# Designing a minibinder against a DjlA domain protein

How can a small protein grip a helical surface where a hydrophobic patch lies among acidic and basic side chains? Covering the patch is favorable, but burying a charge without a partner is costly. That is the problem posed by the co-chaperone DjlA N-terminal domain-containing protein from Donghicola. All structures and binding effects here are computed predictions, not measurements.

Target sequence: MFASLKTLFAAPADAAPTYDSRTAVAALLVRAAKSEGTYSYDEIRAIDRSLARHFGLNVIEAMKLRAEGEKLERAEIDPQSMITAIRDALDPEERFGVLSGLWEVVLTSDTRTRGLDELLNSARRGFGIRRAESQIAREHALASM

Starting 78-residue binder: MKKFKDMTKKELEKAAKEKEKEIEKLIDKKGKKVSEEKKNFVMGSFLSLLGYILKEGENEEADENFEEFKEWAKEELK

The predicted pose of the binder on its target:
Amino acid sequence: MFASLKTLFAAPADAAPTYDSRTAVAALLVRAAKSEGTYSYDEIRAIDRSLARHFGLNVIEAMKLRAEGEKLERAEIDPQSMITAIRDALDPEERFGVLSGLWEVVLTSDTRTRGLDELLNSARRGFGIRRAESQIAREHALASM
Amino acid sequence: MKKFKDMTKKELEKAAKEKEKEIEKLIDKKGKKVSEEKKNFVMGSFLSLLGYILKEGENEEADENFEEFKEWAKEELK
Repeated sequence: MFASLKTLFAAPADAAPTYDSRTAVAALLVRAAKSEGTYSYDEIRAIDRSLARHFGLNVIEAMKLRAEGEKLERAEIDPQSMITAIRDALDPEERFGVLSGLWEVVLTSDTRTRGLDELLNSARRGFGIRRAESQIAREHALASM
Repeated sequence: MKKFKDMTKKELEKAAKEKEKEIEKLIDKKGKKVSEEKKNFVMGSFLSLLGYILKEGENEEADENFEEFKEWAKEELK
């Protein structure tokens, strides 16, 4: 639960805009779900399940985190900013979990677009994950579905 | 009033439909004050919660989760 470190500084807000790394993860998953395809109820469920597993959240906490992620996703045009924030805040095992969550959204989508493939590959590279390890994350996502 | 955790699958499905109607009424009260995107967001979030209850077996806290969902939804629909 070290994702709460930024809340320790809530009383004295940072001078620059900041957001919780967990919110960045949620925003990235939302971006993947909205990328050139439908934003279906199945994708919303996949995001919530992934957030719950990765962060140890109950269903309501996961839903609330996704809601904050949707707000960030609408405000943040460049997904690289979200990817960088996640890379900087999360360790390699946590990043693997995020990539597995991205695969879950990809595998849930009705349509697989070039934009979605590019986002997935950008996240993989930004997290420092090799292609072979990404395939393991994909298999992990399939098993959780 | 029977708790979700004590319901059979058939009772759960009936209760879930009743809760869905309750959420639809909450959304409908807002009328044109709330965009269709926001209405779909709230309803989609509710269906995600229902998936946990009906498909994942997460019914021990379902009554509490539903009440917390309603408070969240009221805030989102402002």

Each design makes one or more swaps in the incumbent, the best binder so far.

## L47D

Q: Which is predicted to bind more strongly, L47D or the starting binder?

A: Neither; they look equivalent. On binder helix 2, L47 rests against target Y41, whereas aspartate forms a salt bridge with target R45. The exchange appears to break even, so leucine stays.

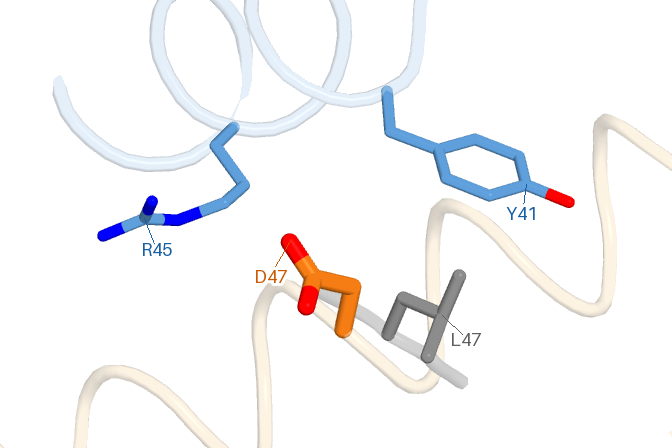
L47D with target Y41 and R45, showing the old side chain in gray, the new in orange and target residues in blue. The close-ups each come from a single predicted structure, whose polar contacts are dashed; a bond that most other predictions lack is treated as absent in the text.

## L49E

Q: Would you expect L49E to loosen the binder's hold?

A: Yes, the predicted hold loosens. L49, on helix 2, covers target V59 and I60, and the variant cannot be placed reliably. A carboxylate probably suits this greasy patch poorly.

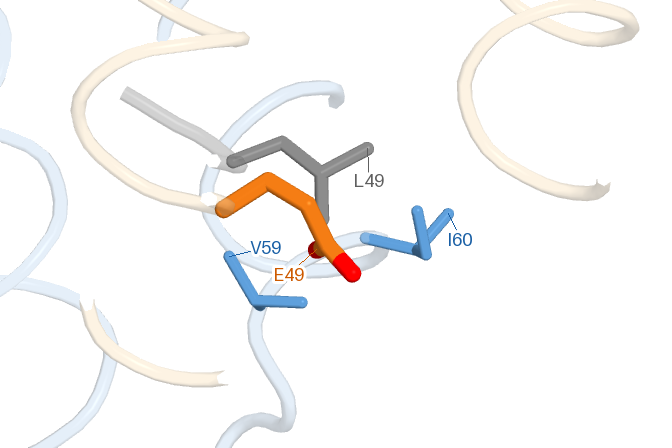
L49E with target V59 and I60.

## E68D

Q: True or false: E68D makes a weaker binder.

A: True, it is modelled as weaker. From helix 3, E68 lies against target I60 and pairs with target K64. The variant's position is uncertain, but aspartate keeps the charge while losing a methylene, suggesting that reach matters.

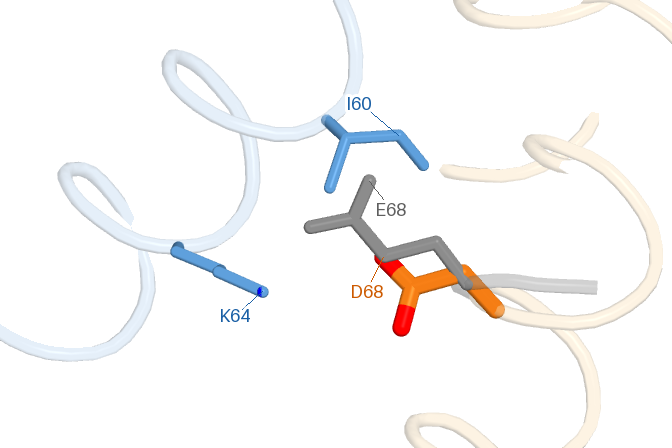
E68D with target I60 and K64.

## K55A

Q: True or false: K55A would outperform the incumbent.

A: False, it is predicted to underperform. K55, on helix 2, only grazes target R45, yet the alanine variant has no dependable docking. So slight a contact does not explain the loss.

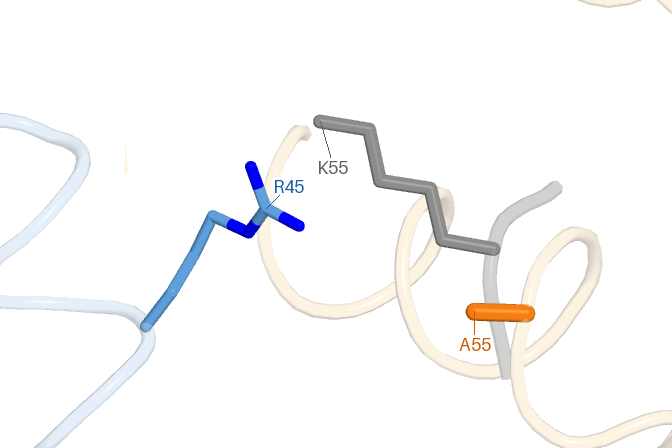
K55A with target R45.

## N40W

Q: Is N40W tolerated without loss of affinity?

A: Yes, computed affinity is about unchanged. N40, on helix 2, just brushes target Y41. Tryptophan spreads over target Y39, S40, Y41 and I44 and hydrogen-bonds to Y41, yet the added contact brings no clear gain. Asparagine stays.

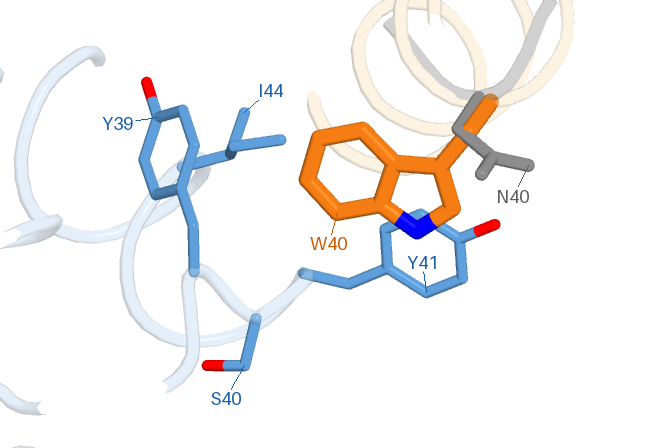
N40W with target Y39, S40, Y41 and I44.

## L47H

Q: Statement: L47H would impair recognition of the target. True?

A: Not true; predicted recognition improves. Histidine leans on target Y41 as leucine does, and neighboring binder S48 gains packing against target D48. A polar ring may suit a tyrosine in charged surroundings. L47H becomes the incumbent.

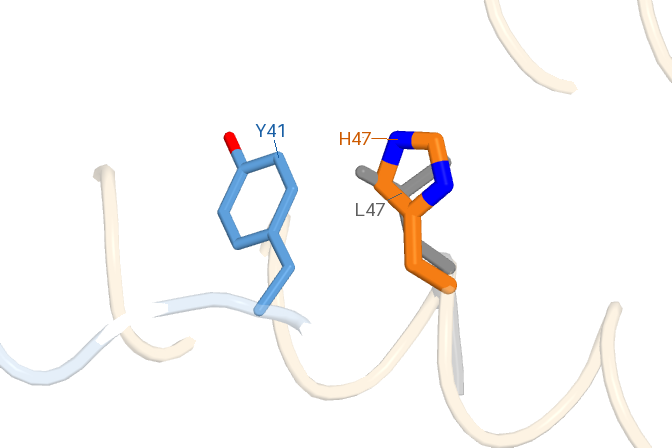
L47H with target Y41.

## S45D/E56L/E68R

Q: Rank S45D/E56L/E68R against the incumbent: which binds more strongly?

A: The incumbent, by a wide predicted margin. Binder S45, on helix 2, touches target M63 and hydrogen-bonds to target R66, while binder E56 and E68 pair with target R49 and K64. No trustworthy complex emerges. Removing those acids could hurt, as could placing aspartate near target D48, but the effects cannot be separated.

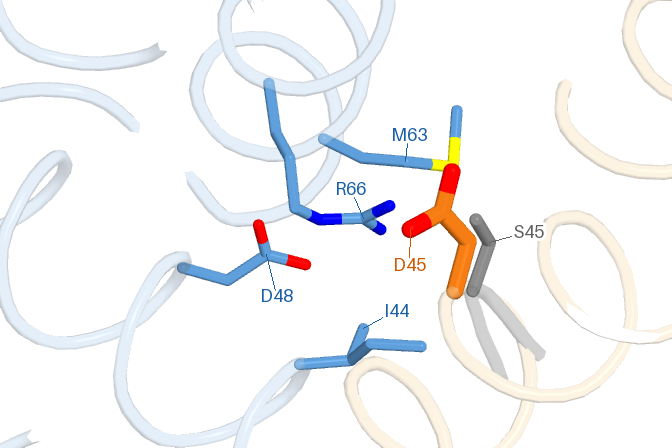
S45D, with the variant laid onto the earlier design's pose, beside target I44, D48, M63 and R66.

## L49R

Q: Would you expect L49R to loosen the binder's hold?

A: Yes, it loosens greatly in the prediction. Leucine contacts target V59, while the arginine variant finds no convincing fit. Both charges now fare badly here, suggesting a need for nonpolar contact.

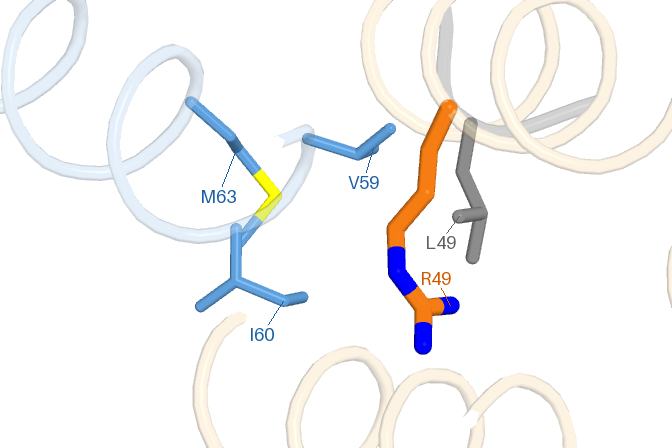
L49R with target V59, I60 and M63.

## W72A

Q: True or false: W72A makes a weaker binder.

A: True, predicted binding weakens. The indole of W72, on helix 3, lies on target M63. With alanine the binding mode is unresolved, probably because a methyl group cannot supply that broad hydrophobic cover.

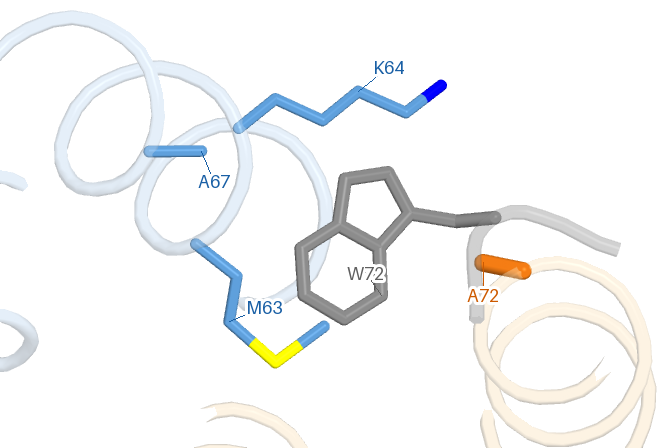
W72A with target M63, K64 and A67.

## N40E

Q: True or false: N40E would outperform the incumbent.

A: False, the two are predicted to roughly tie. Here N40 hydrogen-bonds to the backbone of target Y39, while glutamate makes no lasting contact. Binder S48 loses its packing on target D48, but binder K38 no longer crowds the like charge of target R74. Position 40 seems permissive, and asparagine stays.

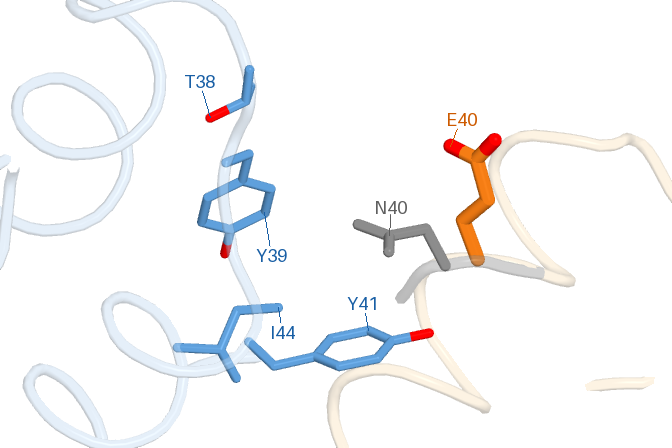
N40E with target T38, Y39, Y41 and I44.

## N40S/L49A/E56Y

Q: Is N40S/L49A/E56Y tolerated without loss of affinity?

A: No, much predicted affinity is lost. The swaps remove side chains that engage the target's Y39 backbone, V59 and R49, respectively, and the variant's placement is doubtful. Shrinking L49 is a plausible cause, though it is not isolated.

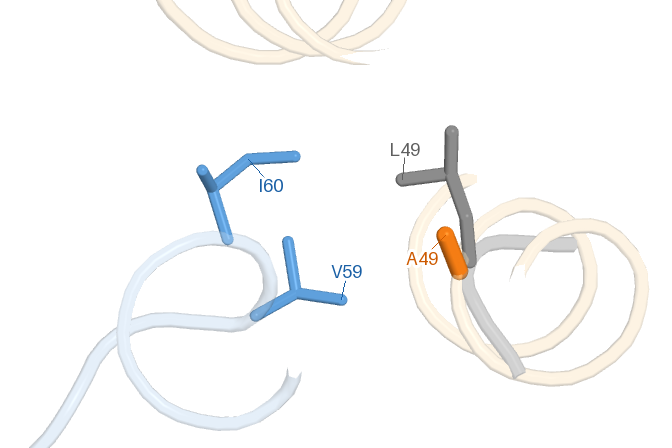
L49A, with the variant laid onto the earlier design's pose, beside target V59 and I60.

## L49Y

Q: Statement: L49Y would impair recognition of the target. True?

A: True, modelled recognition suffers. Leucine sits against target V59, whereas tyrosine only skims target V59 and I60. Binder Y52 gains contact with target A52, apparently too little to compensate. The patch seems to select for shape as well as greasiness.

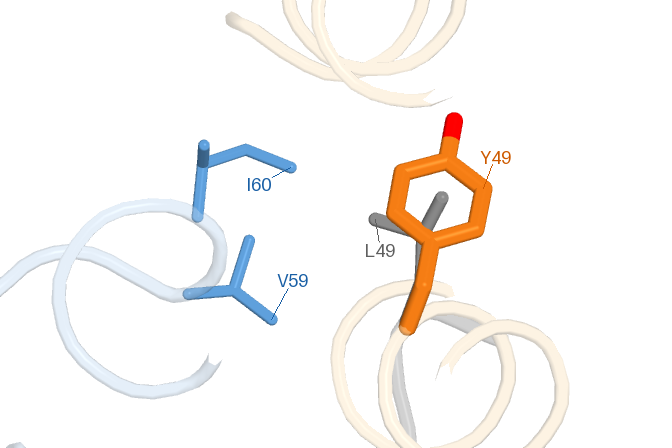
L49Y with target V59 and I60.

## E37D/L49Y/E68L

Q: Which binds more strongly, E37D/L49Y/E68L or the incumbent?

A: The incumbent is predicted to be far stronger. E37, on helix 2, pairs with target K34 but sits near the like-charged target E70. The variant has no reliable orientation. It fares worse than L49Y alone, so shortening E37, removing E68's salt bridge to target K64, or both probably add to the cost.

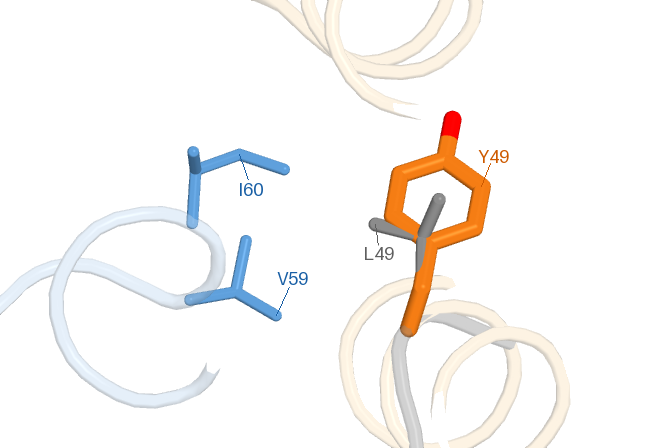
L49Y, with the variant laid onto the earlier design's pose, beside target V59 and I60.

## Y52W/E68N/F69E

Q: Would you expect Y52W/E68N/F69E to loosen the binder's hold?

A: Yes, the computed hold is much looser. Binder Y52, on helix 2, meets target V59, while binder E68 and F69, on helix 3, cover target I60 and M63. The variant's docking is uncertain. A bulkier ring, a lost salt bridge and a charge beside methionine could each contribute.

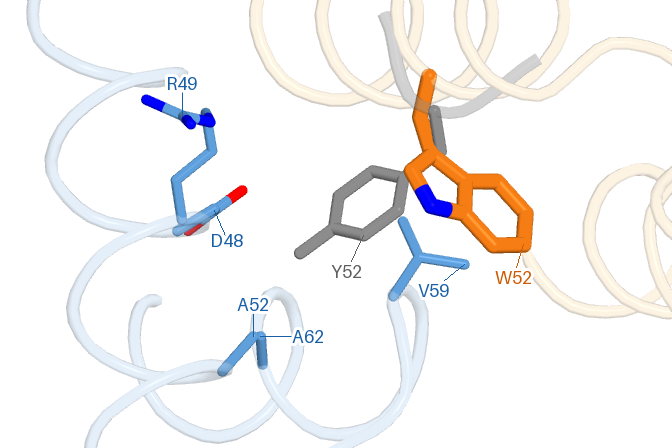
Y52W, with the variant laid onto the earlier design's pose, beside target D48, R49, A52, V59 and A62.

## F41L

Q: True or false: F41L makes a weaker binder.

A: False, it is predicted to be far stronger. Both side chains pack from helix 2 against target A67 and E70, so the local contacts do not explain the gain.

Elsewhere, binder K55 and E76 gain salt bridges to target D42 and K71. Binder E37 trades its pairing with target K34 for packing on target R74, binder K38 no longer crowds that arginine, and binder M43 leaves target Y41. The smaller leucine may let the helices seat better. F41L joins L47H in the incumbent.

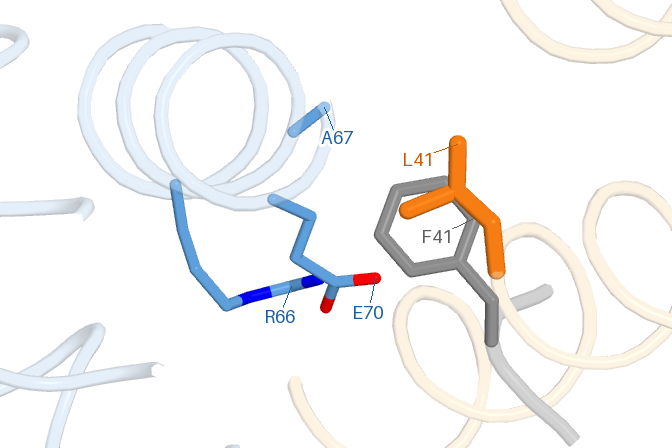
F41L with target R66, A67 and E70.

## K32D/E56D/E58I

Q: True or false: K32D/E56D/E58I would outperform the incumbent.

A: True, it is predicted to do better. Binder positions 32 and 58 lie in loops and make no steady target contact before or after. On helix 2, E56 packs and pairs with target R49, whereas D56 forms salt bridges with both target R45 and R49. That is a plausible explanation, but no swap is isolated. All three carry forward.

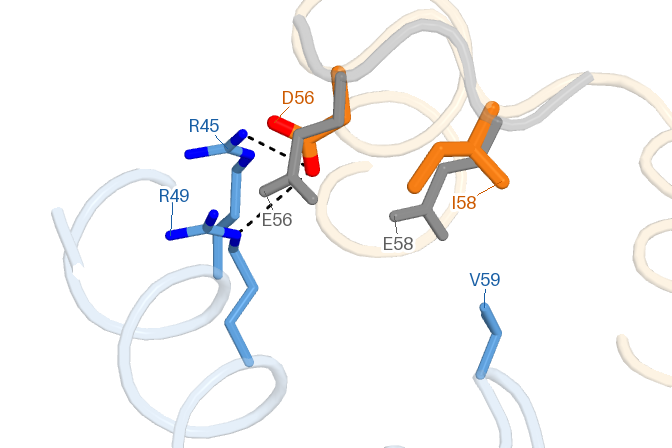
E56D and E58I with target R45, R49 and V59.

## What this target wants

The best design carries K32D/F41L/L47H/E56D/E58I. It has a confidently modelled interface and is predicted to bind far better than the starting binder.

Final sequence: MKKFKDMTKKELEKAAKEKEKEIEKLIDKKGDKVSEEKKNLVMGSFHSLLGYILKDGINEEADENFEEFKEWAKEELK

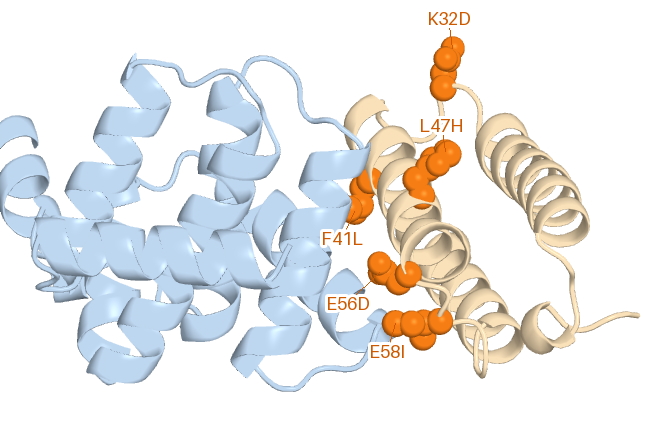
The final complex, with the target pale blue, the binder pale orange and side chains that differ from the start as orange spheres.

The predictions favor hydrophobic cover from binder helices 2 and 3: leucine at 41 against target A67, aromatics at 69 and 72 over target M63, and tyrosine at 52 on target R49 and V59. Leucine at 49 beats every replacement tried, although it is not among the final model's main contacts. Histidine at 47 suits target Y41, and binder S45 and S48 hydrogen-bond to target R66 and D48.

Around this core, the models favor complementary charges. Binder E37 pairs with target R74, D56 with R45 and R49, E68 with K64, and E76 with K71, while binder K55 meets target D42.

They disfavor charge or tyrosine at binder position 49 and shortening K55, E68 or W72. Extra contact at position 40 offers no clear predicted benefit.